# Side-chain requirements for a nanobody against a bacterial DUF1971 protein

The surface that this nanobody covers on its target, a bacterial DUF1971 domain-containing protein, consists mostly of loops, together with a short helix and a few strand residues. All structures and outcomes described here are computed predictions that have not been checked by measurement.

Target sequence: MKVLPEDVRPYKRTPVFTEEMVPPGLLRQHTTKEGAWAKIVVLEGRLLYRILAPEVNEILLTPDQCGVVEPQVPHEVSPDGAVRFFVEFHRVPGE

Starting nanobody: QVQLVESGGGVVQPGRSLRLSCAASGFTFRYYMMGWYRQAPGKQRELVASIYSLNGATNYADSVKGRFTISRDNSKNTMYLQMNSLKPEDTAVYYCARYDFDDGPDFDFSEYWGQGTQVTVSS

This is the structural model for those sequences.
């Protein structure tokens, strides 16, 4: 899992989702738009984060371990029990 | 034309209650996740509560849990926020929000906001 580039900045944030509120589009294989990085922030509980390319890699996200999504990399998330999390989008300013 | 119109704000004493309403029009209300946000002077807008479309599940900020209740009446295209045991720190402009989650291969979303209603809690 990569780290956020130093030159990206947050530009929007989803509402907080619980395990009962996750939009279907996050639960199935998806990407972010070109140039759009994402930070998956867990406030409570656990969220399984699966990076699907180039190889499947699973990371258990917790309040102490955020997820980083690279632009256009296929991935999915699934709650591991009760969870509260949000997604914060990052981009190079001016793009 | 999506419209979200908040009402029910006002000036109240600490410990009292208010009920906010968000009247929605221009879309099929029952299909959308909705939320209440608030913004106090000099502070960032914060999520207060949200209510999901598919199952009615709710989420609350820790600062309001147990005191505030979000609800919706899909037959009236209206969302509510019941605010009990109000405190001075609840003073803010309260905004109704609708979330549009993109269902395509790229996850994205947009928000629609109301104009806000002022809630002031003071003695």
């Amino acid at each position: 899992m990569k780290v956020l580039p130093e030159d990206v900045r947050p530009y929007k944030r989803t509402p907080v989702f619980t395990e009962e509120m996750v939009p279907p589009g996050l639960l199935r294989q998806h990407t972010t738009k070109e140039g759009a990085w994402a930070k998956i922030v867990v406030l409570e509980g656990r969220l399984l984060y699966r990076i699907l390319a180039p190889e499947v890699n699973e990371i258990l996200l917790t309040p102490d371990q955020c997820g980083v999504v690279e632009p256009q990399v296929p991935h999915e998330v699934s709650p591991d029990g009760a969870v509260r999390f949000f997604v914060e989008f990052h981009r190079v300013p001016g793009e | 034309q999506v419209q979200l119109v908040e009402s029910g704000g006002g000036v109240v004493q600490p410990g009292r209650s208010l009920r906010l309403s968000c009247a929605a029009s221009g879309f099929t209300f029952r299909y959308y996740m909705m939320g209440w946000y608030r913004q106090a002077p000099g502070k960032q807008r914060e999520l207060v509560a949200s209510i999901y479309s598919l199952n009615g599940a709710t989420n609350y900020a820790d600062s309001v849990k147990g005191r505030f209740t979000i609800s919706r009446d899909n037959s009236k295209n209206t969302m509510y926020l019941q605010m009990n045991s109000l405190k001075p720190e609840d003073t803010a402009v309260y905004y109704c929000a609708r979330y549009d989650f993109d269902d395509g291969p790229d996850f994205d979303f947009s928000e629609y906001w109301g104009q806000g209603t002022q809630v002031t809690v003071s003695s």

Numbering is sequential along each chain and follows no antibody scheme. Initially, the binder's CDR1 and CDR2 loops meet the target between Pro15 and Met21, while CDR3 reaches from target Lys12 and Phe89 across to Arg28 and Lys33. Each mutant is built on the current lead, the best design up to that point.

## 1. Met33→Ile

Carrying Met33→Ile, the binder is predicted to underperform the starting design. In CDR1, Met33 rests against a hydrophobic patch formed by target Pro15, Phe17 and Met21. The mutant cannot be placed reliably on the target, so its contacts offer no explanation. In this background, a branched side chain may fit less easily than flexible methionine.

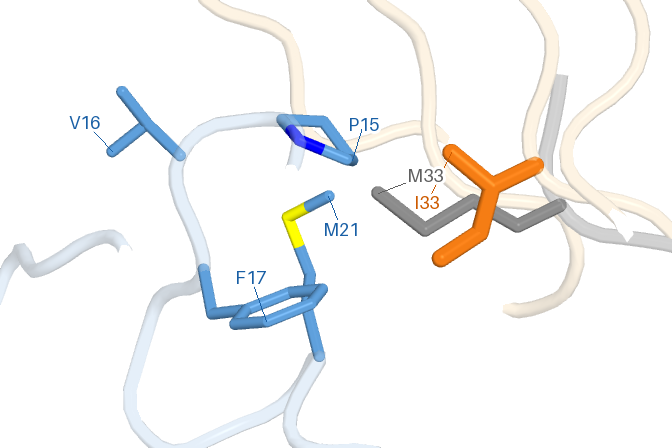
Met33→Ile near target Pro15, Val16, Phe17 and Met21, with the old side chain gray, the new one orange and target residues blue. Only one of the repeated predictions is pictured each time, with dashes for its possible hydrogen bonds; the text goes by what most predictions agree on, which may be fewer bonds.

## 2. Ser53→Asn

With Ser53→Asn, engagement with the target likely intensifies. Neither side chain at this CDR2 position keeps a steady contact with the target, so the gain has no direct explanation, although an effect on loop shape is possible. This mutant becomes the current lead.

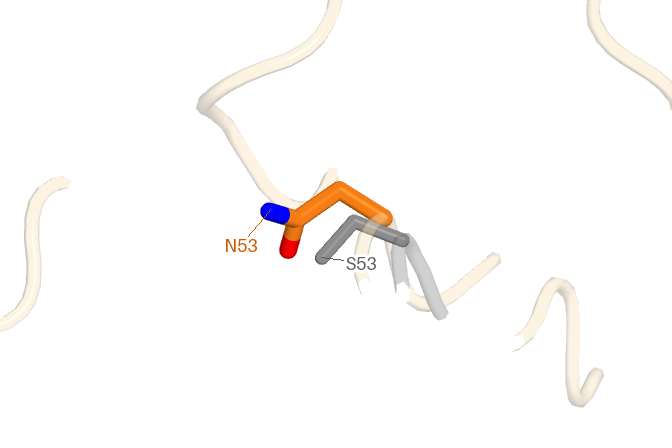
Ser53→Asn, with no target residue near enough to be drawn.

## 3. Gly104→Met and Phe109→Arg

The mutant combining Gly104→Met and Phe109→Arg is modelled as a severely compromised binder. In the lead's CDR3, Gly104 only grazes target Arg28, whereas Phe109 lies against target Lys12, Arg13, Thr14 and Phe89. The mutant has no dependable binding geometry. Exchanging an aromatic ring for a positive charge beside basic residues could be costly, as could losing glycine's flexibility, but the two effects cannot be separated.

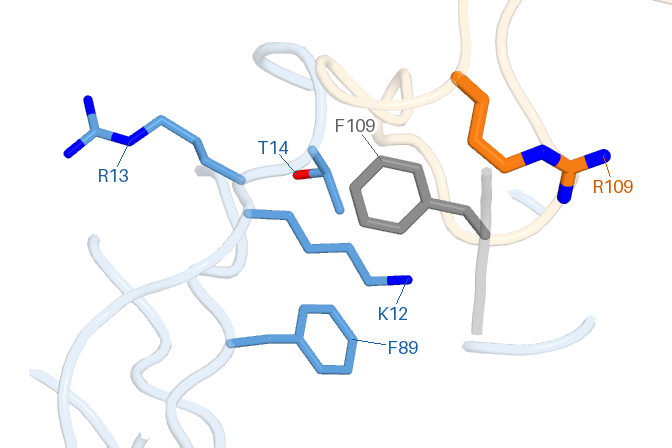
Phe109→Arg, with the mutant laid onto the earlier design's pose, beside target Lys12, Arg13, Thr14 and Phe89.

## 4. Met33→Leu

When Met33→Leu is applied, binding is expected to weaken sharply. Binder Met33 touches target Phe17 and Met21 in the current lead, and no convincing complex emerges with leucine. Since leucine is also nonpolar and similar in size, hydrophobicity alone appears insufficient in this background.

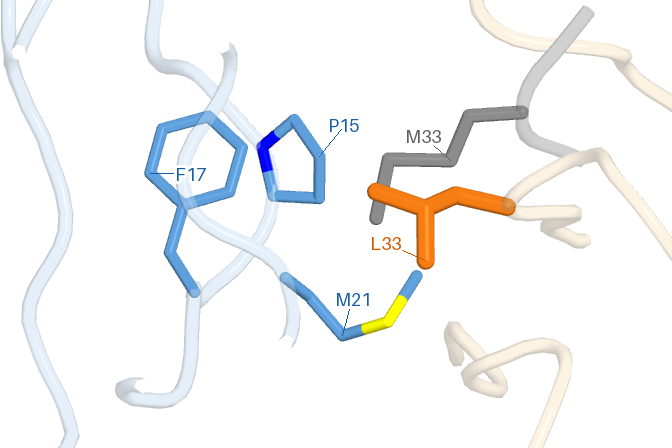
Met33→Leu beside target Pro15, Phe17 and Met21.

## 5. Asp106→Glu

The binder carrying Asp106→Glu is predicted to outperform the current lead. In CDR3, Asp106 hydrogen-bonds to target Thr31 and touches Thr32 and Lys33. Glutamate, longer by a methylene, keeps only Lys33 as a partner but now forms a salt bridge with it. This pairing plausibly outweighs the losses, which include binder Phe107's contacts with target Thr14 and Pro23. Glu106 is carried forward alongside Asn53.

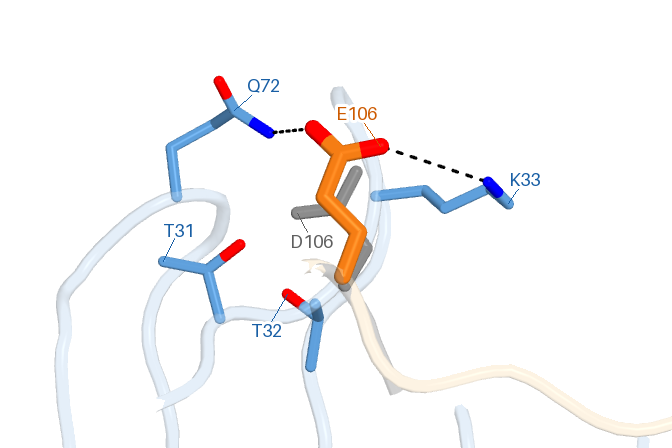
Asp106→Glu among target Thr31, Thr32, Lys33 and Gln72.

## 6. Ala57→Tyr and Asn59→Tyr

With Ala57→Tyr and Asn59→Tyr together, engagement likely fades. In CDR2, Ala57 touches target Glu20, while Asn59 meets target Thr18 and Met21 and hydrogen-bonds to Arg84. In the mutant, Tyr57 finds no lasting partner, Tyr59 reaches only target Val16, and binder Asn55 loses its hydrogen bond to the target's Glu20 backbone. Either ring, or both, may be too bulky here.

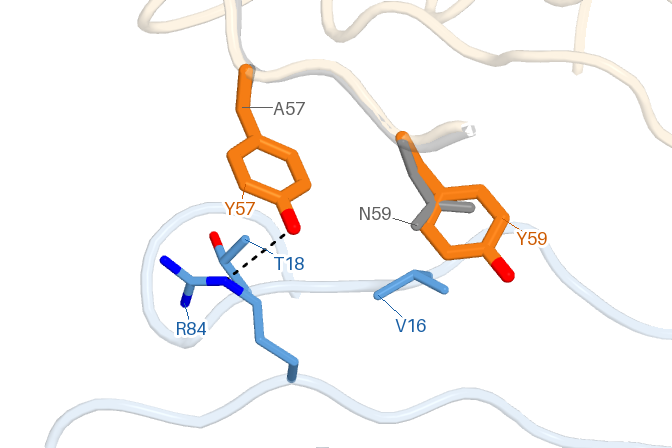
Asn59→Tyr and Ala57→Tyr, with the old binder laid onto the new pose, near target Val16, Thr18 and Arg84.

## 7. Phe107→Tyr

The Phe107→Tyr mutant behaves as a much poorer binder in the predictions. Both rings at this CDR3 position nestle against target Leu26, His30 and Phe89, and the main-chain hydrogen bond with target Thr31 survives. The contacts therefore do not explain the loss. One possibility is that the added hydroxyl is poorly accommodated in a largely nonpolar pocket.

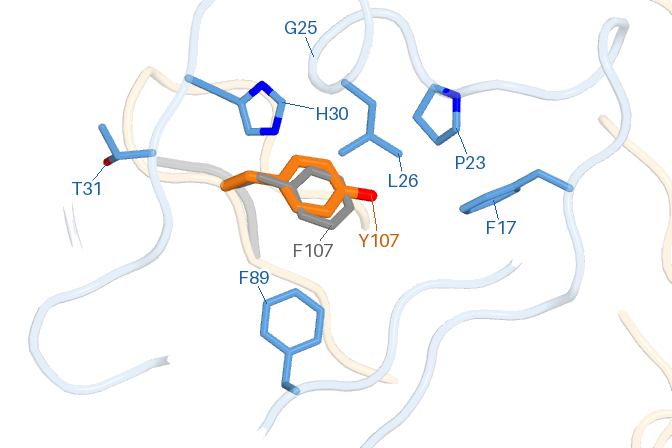
Phe107→Tyr amid target Phe17, Pro23, Leu26, His30, Thr31 and Phe89.

## 8. Leu54→Arg

After Leu54→Arg, binding is expected to persist essentially unchanged. Leu54 in CDR2 has no regular partner on the target, whereas arginine reaches target Pro24. Proline offers no complementary charge, and the added contact seems to be worth little. The mutation is not retained.

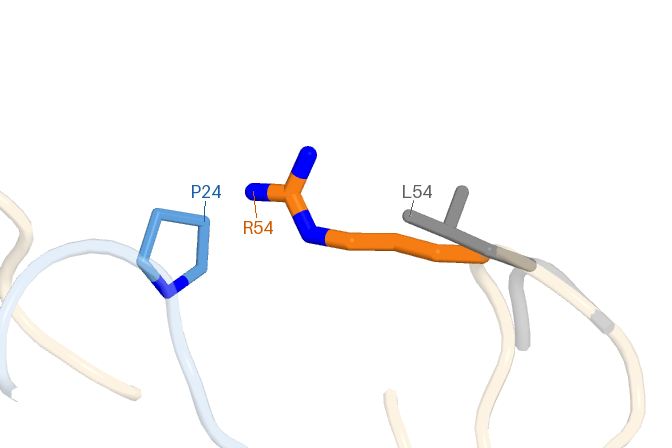
Leu54→Arg next to target Pro24.

## 9. Met33→Ile

Carrying Met33→Ile, now alongside Asn53 and Glu106, the binder is predicted to fall far short of the current lead. Isoleucine fails to maintain methionine's contacts with target Pro15, Phe17 and Met21. CDR2 also changes partners: binder Tyr52 gains a hydrogen bond to the target's Val16 backbone, while binder Asn55 and Asn59 let go of target Glu20 and Met21, respectively. The mutation appears to unsettle this side of the interface.

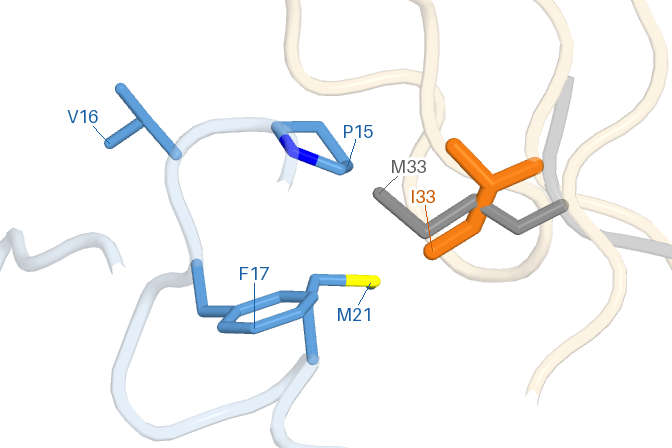
Met33→Ile with target Pro15, Val16, Phe17 and Met21.

## 10. Phe29→Ala and Met33→Ile

With Phe29→Ala and Met33→Ile combined, engagement likely intensifies greatly. Binder Ile33 now holds target Pro15, Phe17 and Met21, as methionine does in the lead. Binder Tyr31, Tyr52 and Phe107 also gain contacts with target Pro24, Val22 and Thr14, respectively.

Binder position 29 has no steady target contact in either form, yet it is the only difference from mutant 9. Removing its ring may let CDR1 settle into a shape that suits isoleucine, although Phe29→Ala is not tested alone. Both mutations enter the current lead.

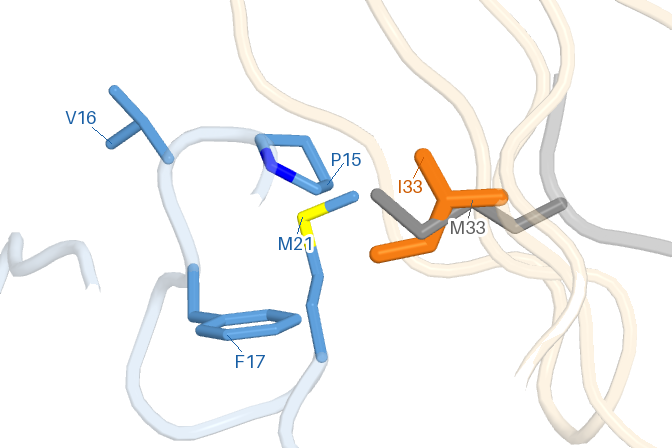
Met33→Ile in the double mutant, beside target Pro15, Val16, Phe17 and Met21.

## 11. Tyr52→Phe

The Tyr52→Phe mutant is modelled as roughly equivalent to the current lead. Either ring at this CDR2 position lies against target Met21 and Val22, which suggests that the hydroxyl is dispensable. Binder Leu54 picks up a contact with target Pro24 without evident benefit, and the lead keeps its tyrosine.

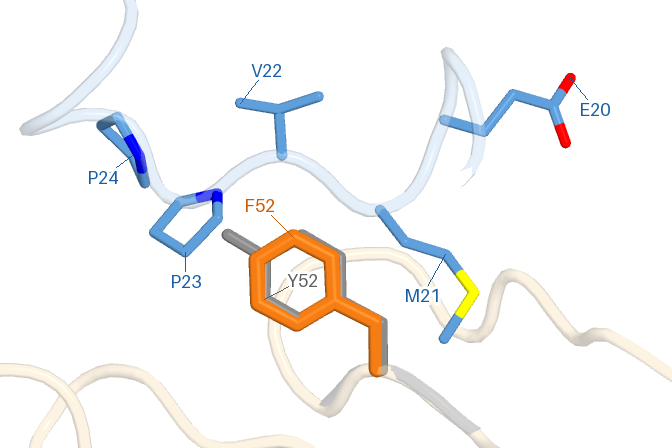
Tyr52→Phe along the target segment from Glu20 to Pro24.

## 12. Tyr52→Phe and Pro105→Asp

When Tyr52→Phe and Pro105→Asp are applied, predicted binding stays about the same. Binder Phe52 again covers target Met21 and Val22. In CDR3, aspartate preserves the hydrogen bond between Pro105 and target Thr31. That bond joins backbone to backbone, which probably explains why the side chain can change. Neither mutation is kept.

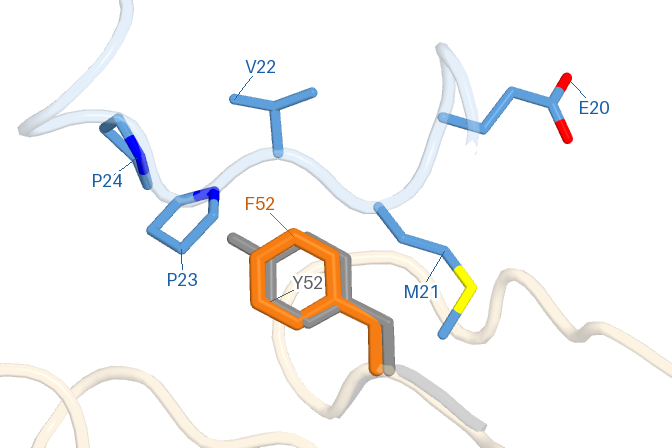
Tyr52→Phe in the double mutant, near target Glu20, Met21, Val22, Pro23 and Pro24.

## 13. Ile33→Leu and Tyr52→Phe

The binder carrying Ile33→Leu and Tyr52→Phe is predicted to roughly match the current lead, which stays in place. Binder Leu33 touches target Pro15 and Met21 but gives up Phe17, while binder Phe52 keeps tyrosine's contacts. The contrast with mutant 4 suggests that tolerance for leucine depends on the surrounding sequence, perhaps on binder Ala29, though other positions differ too.

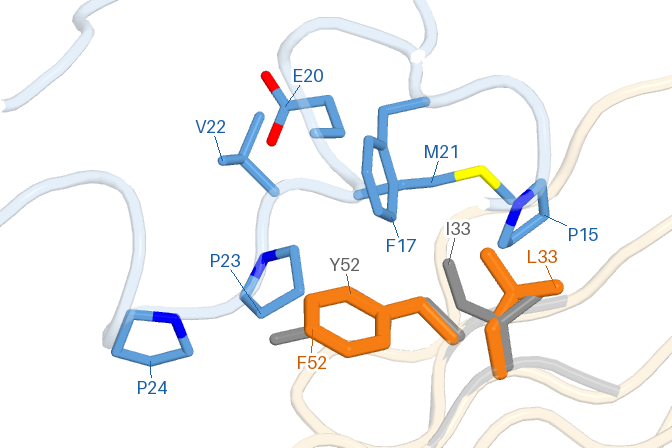
Tyr52→Phe and Ile33→Leu with target Pro15, Phe17 and Glu20 through Pro24.

## 14. Phe101→Ala and Pro105→Tyr

With Phe101→Ala and Pro105→Tyr, both in CDR3, engagement likely weakens. Phe101 spans target Pro15, Phe17 and Pro23, of which alanine retains only Pro23. Tyr105 keeps the backbone bond to target Thr31, lies along target Gln29 to Thr31 and hydrogen-bonds to Gln29. Elsewhere, new hydrogen bonds reach target Gly25 and Gln72, while binder Phe107 leaves target Thr14. The lost aromatic packing may outweigh these gains, but neither mutation is examined alone.

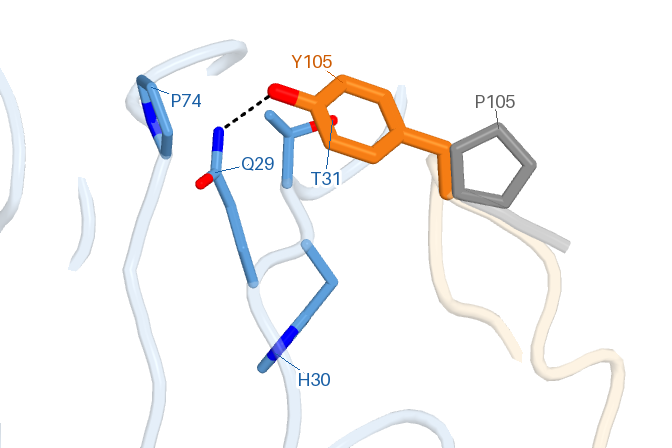
Pro105→Tyr beside target Gln29, His30, Thr31 and Pro74.

## 15. Phe107→Leu

The Phe107→Leu mutant is computed to be a poorer binder. Leucine still meets target Leu26, His30 and Phe89 and preserves the backbone bond to Thr31, but it does not reach target Thr14. Taken with mutant 7, this suggests a pocket that prefers a large, flat, wholly nonpolar side chain.

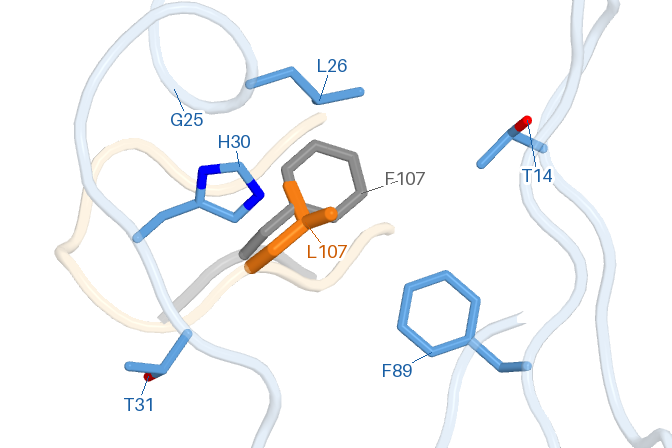
Phe107→Leu among target Thr14, Gly25, Leu26, His30, Thr31 and Phe89.

## 16. Ile51→Val and Tyr99→Leu

When Ile51→Val and Tyr99→Leu are introduced, binding is expected to weaken greatly. Locally, little changes: CDR2 position 51 still only brushes target Met21, and CDR3 position 99 still meets target Pro15. However, binder Asn59, Phe101 and Phe107 lose target Thr18, Pro15 and Thr14, respectively, as other contacts form with target Pro23 and Pro24. The smaller side chains may support the loops less well, although the loss cannot be assigned to either.

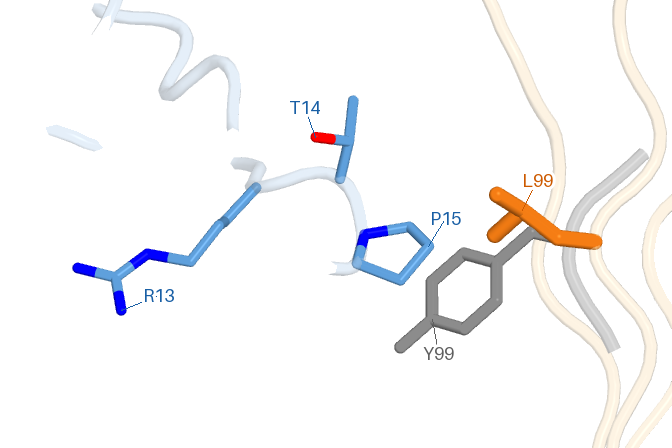
Tyr99→Leu next to target Arg13, Thr14 and Pro15.

## 17. Asp103→Asn

Carrying Asp103→Asn, the binder is predicted to be on a par with the current lead. The salt bridge from this CDR3 residue to target Arg28 gives way to side-chain and backbone hydrogen bonding with the same arginine. A neutral polar partner thus appears sufficient, and the lead retains aspartate.

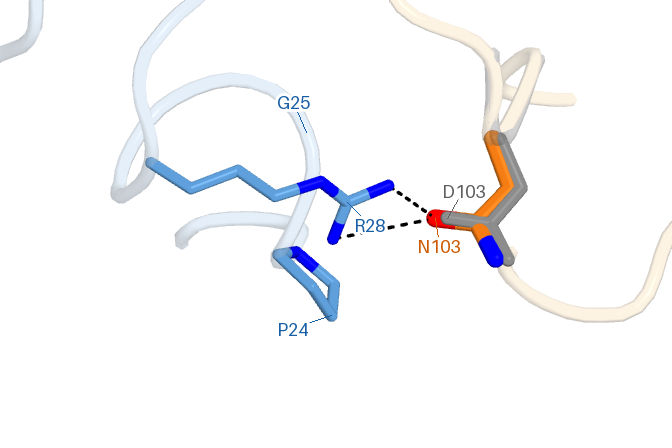
Asp103→Asn near target Pro24, Gly25 and Arg28.

## 18. Tyr52→Phe and Pro105→Glu

With Tyr52→Phe and Pro105→Glu, engagement likely remains steady. Binder Phe52 stays against target Met21 and Val22, and binder Glu105 maintains the main-chain bond with target Thr31. As in mutant 12, an acidic side chain seems to be accepted without advantage, and the lead is unchanged.

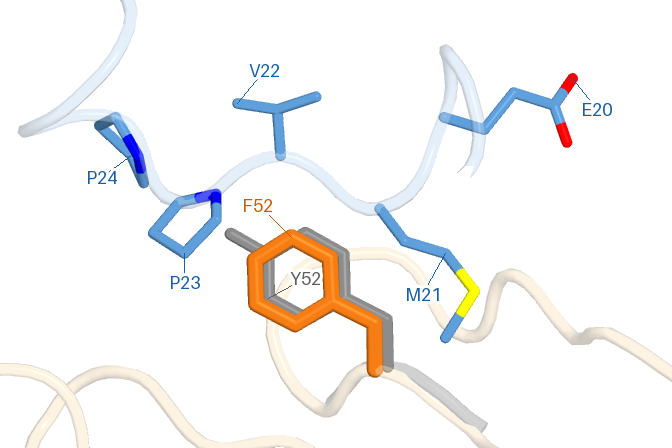
Tyr52→Phe in the double mutant, alongside target Glu20 through Pro24.

## What the target asks of a binder

The best design overall is mutant 10, which carries Phe29→Ala, Met33→Ile, Ser53→Asn and Asp106→Glu. Its interface is modelled with confidence, and it is predicted to bind far better than the starting nanobody.

Final sequence: QVQLVESGGGVVQPGRSLRLSCAASGFTARYYIMGWYRQAPGKQRELVASIYNLNGATNYADSVKGRFTISRDNSKNTMYLQMNSLKPEDTAVYYCARYDFDDGPEFDFSEYWGQGTQVTVSS

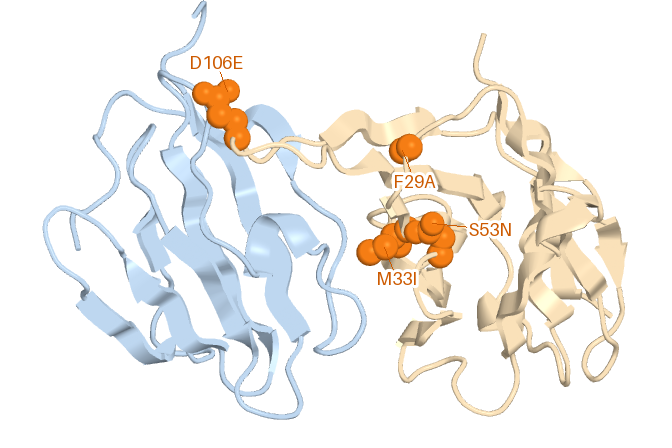
The whole final complex, with the target pale blue, the binder pale orange and the side chains that differ from the start as orange spheres.

The predictions favor an aromatic CDR3. Binder Phe107, against target Leu26, His30 and Phe89, is preferred to both tyrosine and leucine. Binder Tyr99 and Phe101 over target Pro15, and binder Phe109 along target Lys12 to Thr14, also seem worth preserving, although that evidence comes from double mutants.

Around these rings, the predictions favor acidic or polar partners for the target's basic residues. Glutamate is preferred to aspartate at binder position 106, near target Lys33, and either aspartate or asparagine at 103 suits target Arg28. Binder Asp108, never varied, pairs with target Lys12 and Lys33. Binder position 105 bonds through its backbone and accepts proline or an acidic residue.

Over target Pro15, Phe17 and Met21, the favored arrangement is binder Ile33 together with Ala29. In CDR2, it includes tyrosine or phenylalanine at 52, asparagine at 53, and compact residues at 57 and 59. The predictions argue against paired tyrosines at those last two sites, and against isoleucine or leucine at binder position 33 while Phe29 remains. Residues with no steady target contact thus deserve attention, since they may determine which side chains fit at the interface.